# Side-chain swaps in a minibinder against FliS

A lone phenylalanine stands out near the N-terminus of FliS, a flagellar secretion chaperone from Actinomycetota. It belongs to a mostly helical site that also holds leucines, a methionine and several charged residues.

Target sequence: MQTAINRFQQDSIVTASPARLLTMLYDRLLLDIGRAEKALRGQNRVEAHKNLTHAQDIIAELMSSLRMDVWDGAEGLMALYVYAMKELVNANVQSDADKAQEIRELFEPLADAWKQAAAQLEAEEAKSTGIAKNGEVKRNSRGDLGVG

Starting minibinder, 94 residues: MKKLSYEEVKEWIEKKFEKNSENYDKNLKLFIQMFLLAIDPEDEGEWFLYITKDGNELVFNDKSDIVFAYFSDDGKFHLLTKEQFEEIIEEDEE

The two are predicted to dock like this:
């Protein structure tokens, strides 16, 4: 017990990359807007408001964390967030499911791009950490415990 | 092992992470903030708390690769992979 924990404390492992976190936020954003769209078409304003408000919270977080000085596309992305924020408010106030759908469709290609980037990074990390040993199998041991 | 509600998980993270602490780097603080915003109380999966014999606390979801840990000996919040979590559990149960 103590040995495993000591290894992890010394190696200090971040289990999620910024790219993976970003894909999680985008996935939830799309889910919120989709739930709101469905709720608006079903005239369930309470459910629509709940999901649109949460979607706005996600966009606000994305805006606050965007590094304008690091990436040359950041100005365009910020403008998209500002636009989306305004249009989701309008969809909520006007009960406009088509507007919610339009914003969801605007974000879908971005979410796909972030997923591809995250998957590519994970594949590169797997290559560097051990999958390079094709076919090597450690099935001759009952575990790492008996080595000491 | 104890099942936790979504609200109990949020409360546990907020207490153990101590977001005002200077002991955590900026990226970890950002990750926790964004993760709490991204998780869905209506999504699938159940949350559990496991406490080791030495008092380490592990919070995890059965549908997620992310494990939150509070280690009693350093008093710090950690992020673990599912593989690391399983290794800790196996050693604790021996």
């Amino acid at each position: 017990m103590q040995t495993a924990i000591n290894r992890f404390q010394q190696d200090s492992i971040v289990t999620a990359s910024p790219a993976r976190l970003l894909t999680m936020l985008y996935d939830r954003l799309l889910l919120d807007i989709g739930r709101a769209e469905k709720a608006l078409r079903g005239q369930n304003r309470v459910e629509a408001h709940k999901n649109l408000t949460h979607a706005q919270d996600i966009i606000a977080e994305l805006m606050s964390s965007l590094r304008m000085d690091v990436w040359d596309g950041a100005e365009g992305l910020m403008a998209l967030y500002v636009y989306a924020m305004k249009e989701l408010v309008n969809a909520n106030v006007q009960s406009d499911a088509d507007k919610a759908q339009e914003i969801r469709e605007l974000f879908e290609p971005l979410a796909d791009a972030w997923k591809q980037a995250a998957a590519q990074l994970e594949a590169e990390e797997a290559k560097s950490t051990g999958i390079a040993k094709n076919g090597e199998v450690k099935r001759n041991s009952r575990g790492d415990l008996g080595v000491g | 092992m104890k099942k936790l509600s979504y609200e109990e998980v949020k409360e546990w993270i907020e207490k153990k992470f101590e977001k005002n602490s200077e002991n955590y780097d900026k990226n970890l603080k950002l990750f926790i903030q964004m993760f709490l915003l991204a998780i869905d109380p209506e999504d699938e999966g159940e949350w559990f708390l496991y406490i080791t014999k030495d008092g380490n606390e592990l919070v995890f979801n059965d549908k997620s690769d992310i494990v939150f840990a509070y280690f009693s000996d350093d008093g710090k919040f950690h992020l673990l992979t599912k593989e690391q979590f399983e290794e800790i559990i196996e050693e604790d149960e021996e």

Every structure and outcome here comes from computation rather than measurement. Each candidate is made from the incumbent, the best design so far, and compared with it.

## 1. What does reversing a loop charge with E42K do?

E42K lowers predicted affinity. The binder's Glu42 forms a salt bridge with target Arg35, whereas the lysine candidate cannot be placed reliably. Repulsion between two positive charges is a plausible cause.

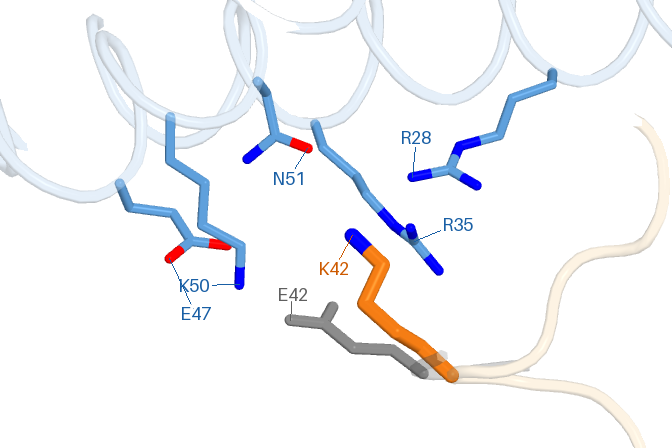
E42K laid onto the earlier pose, with the old side chain gray, the new one orange and target residues, including Arg35, Glu47 and Lys50, blue. Dashes in these pictures mark polar contacts in a single prediction; only those that persist from model to model count as bonds in the text.

## 2. How does a shorter acid, E42D, compare?

With E42D, predicted affinity is about the same, and the incumbent stays. The aspartate only grazes target Arg35, which suggests that negative charge here matters more than a close salt bridge.

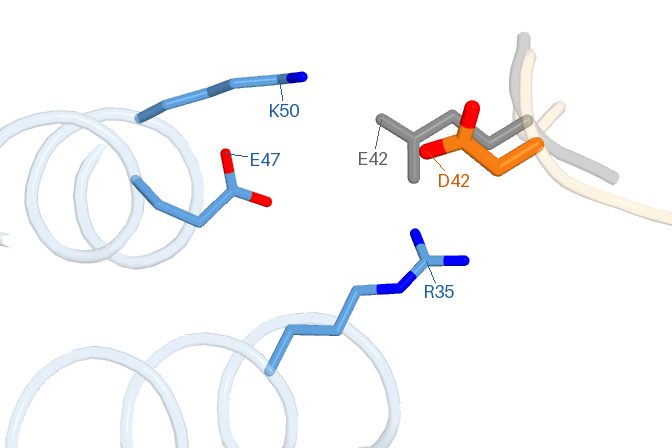
E42D beside target Arg35, Glu47 and Lys50.

## 3. What happens when L37D puts an acid in helix 2?

The L37D candidate is less likely to bind, by the model. Binder Leu37 rests against target His54, Asp57, Ile58 and Glu61, with a backbone hydrogen bond to His54. Aspartate yields no dependable pose, probably because it trades hydrophobic packing for a negative charge beside two acids.

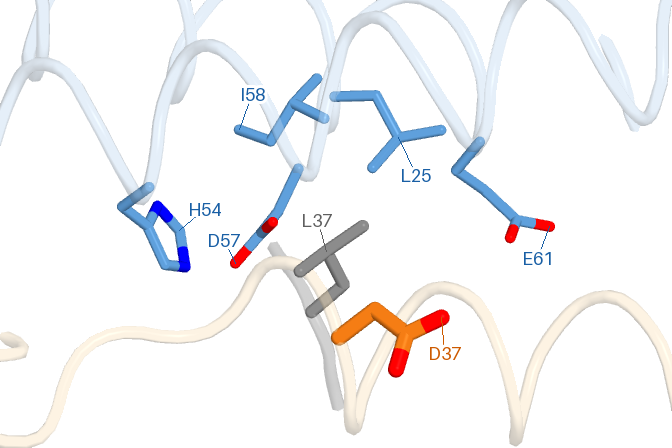
L37D laid onto the earlier pose, near target His54, Asp57, Ile58 and Glu61.

## 4. Does lengthening a loop acid with D40E matter?

It does: predicted affinity is lower with D40E. Binder Asp40 lies against target Arg28 and pairs with Arg35, while the candidate's placement is uncertain. Since the charge is unchanged, the extra length may spoil the fit.

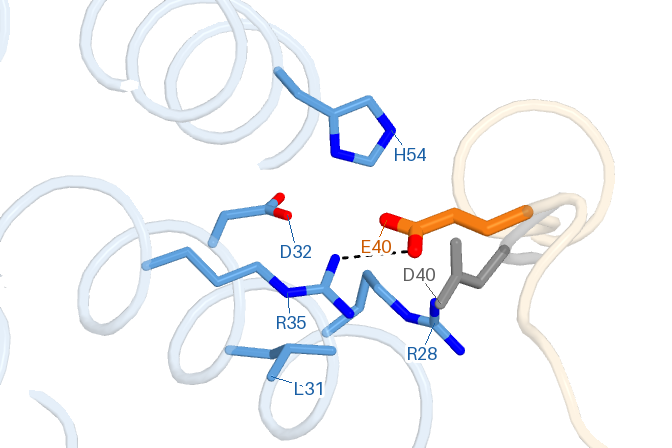
D40E near target Arg28, Leu31, Asp32 and Arg35.

## 5. What comes of L30K in helix 2?

L30K raises predicted affinity, and this candidate becomes the incumbent. Binder Leu30 hardly reaches target Glu61 and Ser65. Lysine packs against both, forms a salt bridge with Glu61 and hydrogen-bonds to target Ser64 and Ser65. Its amine appears to suit this polar, acidic patch.

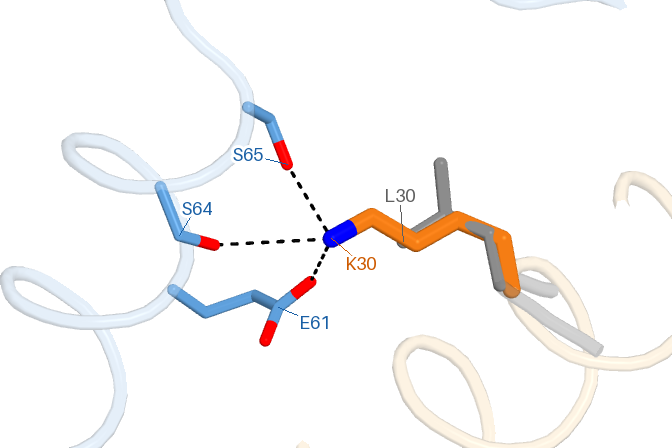
L30K with target Glu61, Ser64 and Ser65.

## 6. How does N56M in strand 2 fare?

N56M leaves the design about as likely to bind, by the model, and is not kept. Binder Asn56 only brushes target Ile5, and methionine finds no lasting partner. Elsewhere, binder Ile88 loses its packing on Ile5, while binder Glu42 moves clear of the like-charged target Glu47. These changes may offset each other.

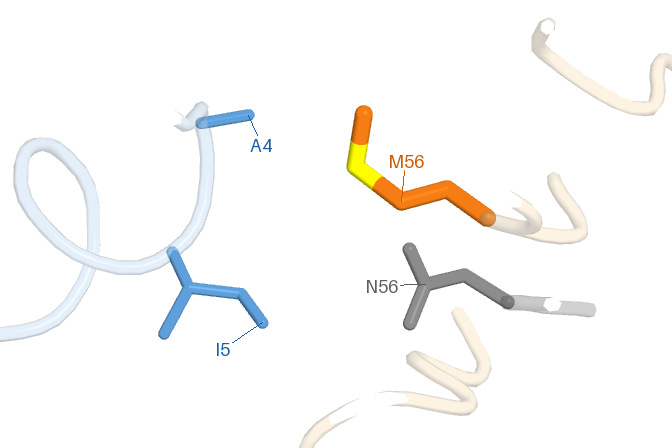
N56M near target Ala4 and Ile5.

## 7. What about an aromatic ring in a loop, D73F?

Predicted affinity holds level with D73F, so the incumbent stays. Binder Asp73 skims target Asn6 and Gln9. Phenylalanine settles against Gln9, and binder Ile66 gains contact with target Met24, but the added packing brings no evident benefit.

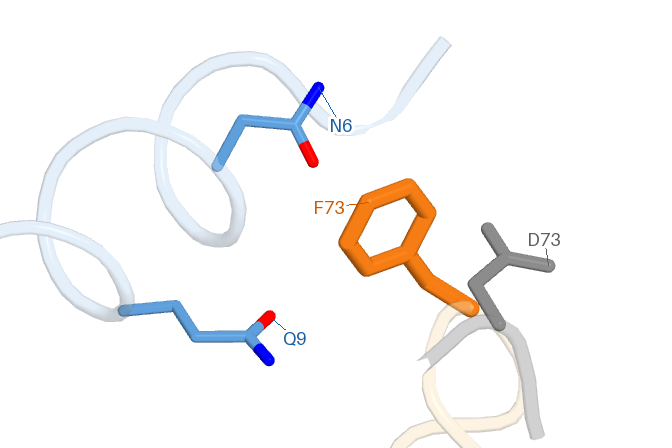
D73F beside target Asn6 and Gln9.

## 8. Does moving a branch point with I88L matter?

I88L makes little difference to predicted affinity and is set aside. In binder helix 3, Ile88 packs against target Ile5 and Phe8, whereas leucine just grazes Ala4. Among other shifts, binder His78 leaves target Gln9, and binder Glu91 gains a salt bridge to target Arg7 that may compensate.

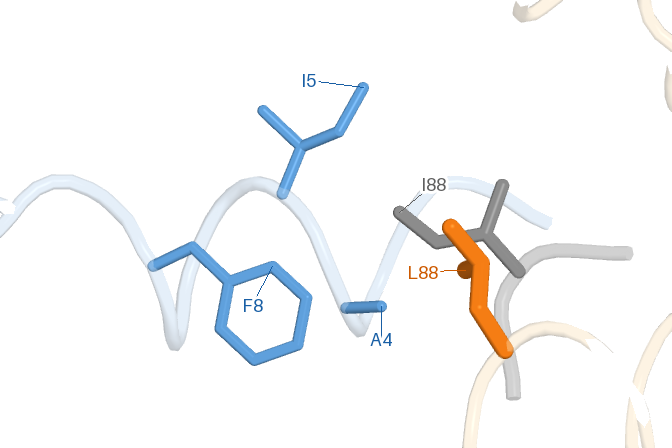
I88L with target Ala4, Ile5 and Phe8.

## 9. What if D74G removes a loop side chain?

By the model, D74G is about as likely to bind as the incumbent, which stays. Binder Asp74 touches target Gln9 and glycine makes no stable contact, so that interaction seems dispensable.

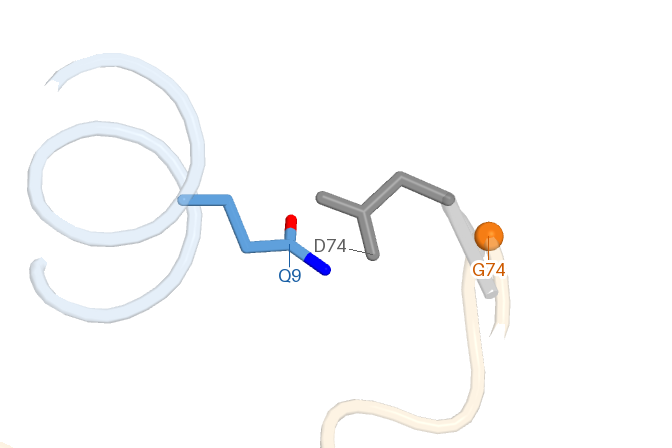
D74G near target Gln9.

## 10. How does L28E in helix 2 play out?

Predicted affinity is far higher with L28E, making this the new incumbent. Binder Leu28 leans on target Ile13, yet glutamate has no consistent target contact. The gains lie elsewhere: binder Leu37 adds a backbone hydrogen bond to target Arg28, binder Asp40 packs against that arginine, and binder Ile66 meets target Met24. The swap may let the binder seat better, though its own contacts do not explain so large a change.

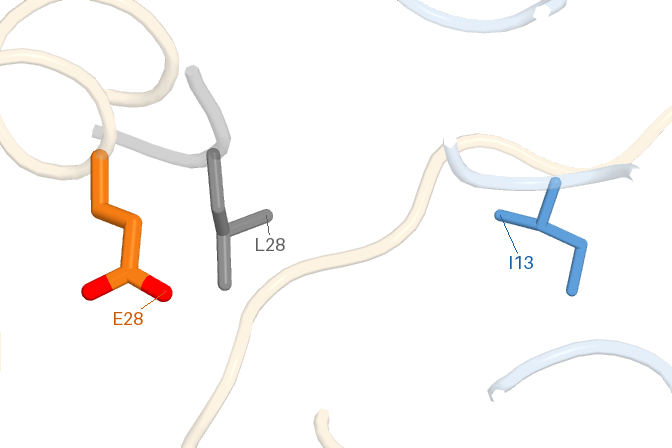
L28E beside target Ile13.

## 11. What do L79S and E87D do together?

L79S with E87D is less likely to bind, by the model. In binder strand 4, Leu79 packs against target Arg20 and makes a backbone hydrogen bond to Ser17; serine touches target Ala16 instead. In helix 3, Glu87 lies against target Ala4 and Phe8 and pairs with Arg7, whereas aspartate scarcely reaches Ala4 and Arg7. Binder Glu42 also loses a salt bridge to target Lys50. Either swap could be responsible.

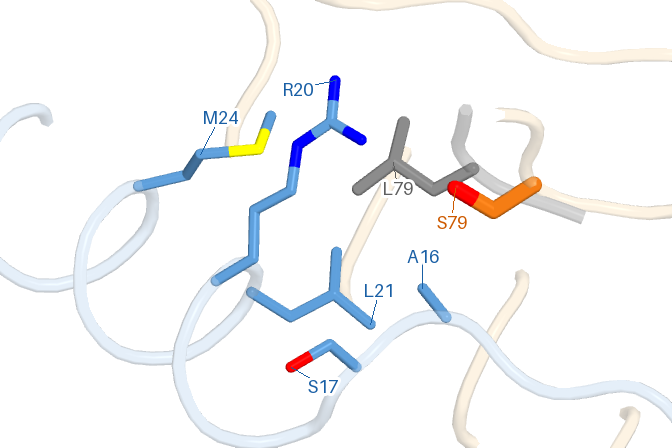
L79S near target Ala16, Ser17 and Arg20.

## 12. How does F31R fare alongside E42I?

Together, F31R and E42I give far lower predicted affinity. In binder helix 2, Arg31 keeps the phenylalanine's contact with target Leu21 and adds Val14, but brings charge to a hydrophobic surface. In the loop, Ile42 forfeits the salt bridges to target Arg35 and Lys50. Both changes look costly, though their effects cannot be separated.

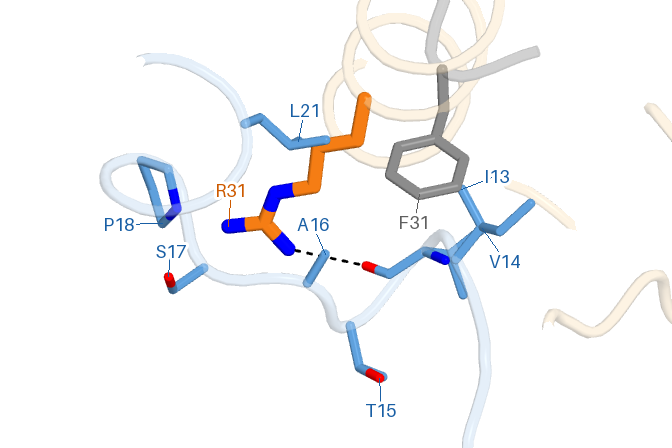
F31R with target Val14, Leu21 and their neighbours.

## 13. What follows from pairing D25K with F35Q?

The model makes D25K with F35Q far less likely to bind. Binder loop position 25 has no lasting target contact either way. In helix 2, Phe35 covers target Leu21 and Met24, while glutamine retains only Leu21. The pose shifts, and binder Leu37 loses its backbone hydrogen bonds to target Arg28 and His54. Lost hydrophobic packing is a possible cause, but neither swap is tested alone.

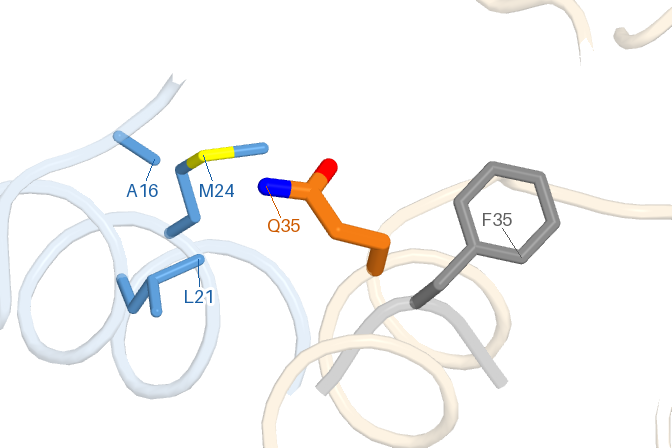
F35Q near target Ala16, Leu21 and Met24, with the old binder laid onto the new pose.

## 14. What does I39E do just past helix 2?

I39E sends predicted affinity far lower. Glutamate keeps the isoleucine's backbone hydrogen bond to target Arg28 and adds contacts with His54, but the binder shifts. Its Phe35 no longer packs against target Met24, nor its Leu37 against His54, and its Glu42 loses the bridge to target Lys50. Those losses seem to outweigh the local gain.

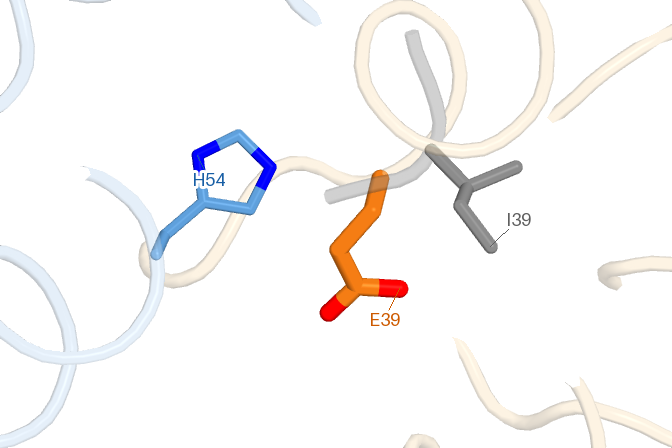
I39E beside target His54, with the old binder laid onto the new pose.

## 15. How do S72E and L80M combine?

With S72E and L80M, the candidate is more likely to bind, by the model, and takes over as incumbent. Binder loop residue 72 gives up its contact with target Gln9. In strand 4, Leu80's backbone hydrogen bond to target Arg20 gives way to Met80 packing against target Phe8. Binder Phe71 and His78 also close around that ring as Ile88 leaves it. This cluster may explain the gain, though neither swap can be credited alone.

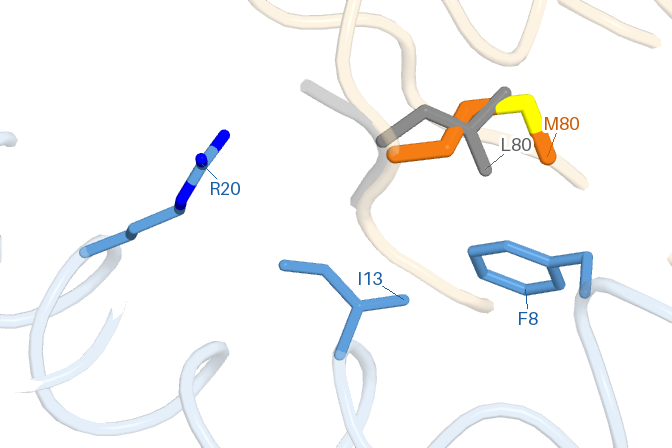
L80M with target Phe8, Ile13 and Arg20.

## 16. What does a longer loop acid, D74E, change?

Predicted affinity is lower with D74E. Binder Asp74 now only skims target Gln9, and glutamate hydrogen-bonds to it, but binder Ala38 loses its packing against target Leu25. That distant loss may matter; the local contacts do not explain the result.

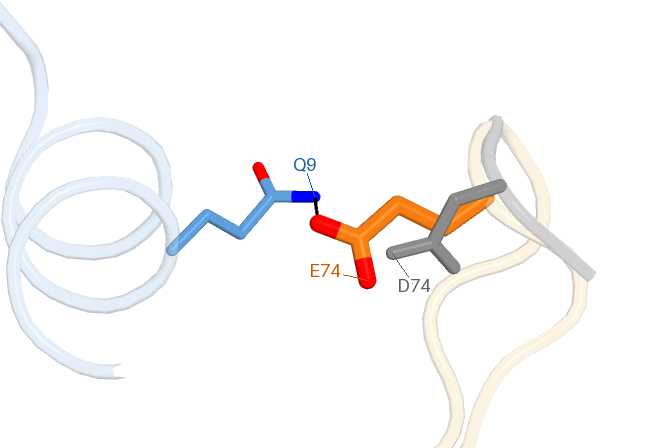
D74E beside target Gln9.

## What does FliS want from a binder?

The best design overall is candidate 15, which carries L28E, L30K, S72E and L80M. Its predicted affinity is far higher than the starting design's, and its interface is modelled with confidence.

Final sequence: MKKLSYEEVKEWIEKKFEKNSENYDKNEKKFIQMFLLAIDPEDEGEWFLYITKDGNELVFNDKSDIVFAYFEDDGKFHLMTKEQFEEIIEEDEE

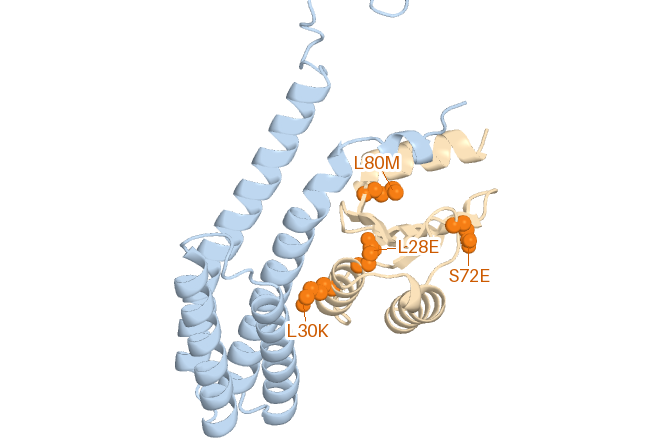
The final complex, with the target pale blue, the binder pale orange and side chains that differ from the start as orange spheres.

The predictions favor a hydrophobic face on binder helix 2, where Phe31, Met34, Phe35, Leu37 and Ala38 cover target Leu21, Met24, Leu25 and Ile58. Backbone hydrogen bonds tie binder Leu37 and Ile39 to target Arg28, and binder Phe71, His78 and Met80 surround target Phe8.

Around this core, they favor binder Lys30 near target Glu61 and Ser64, binder Asp40 and an acid at 42 facing target Arg35, and glutamate over leucine at binder position 28. Binder Glu87 and Glu91 pair with target Arg7. Binder positions 56, 73 and 88 tolerate the swaps tried. The predictions argue against acids at binder positions 37 and 39, lysine at 42 and longer acids at 40 and 74, and, less certainly, against polar replacements for Phe31, Phe35 and Leu79.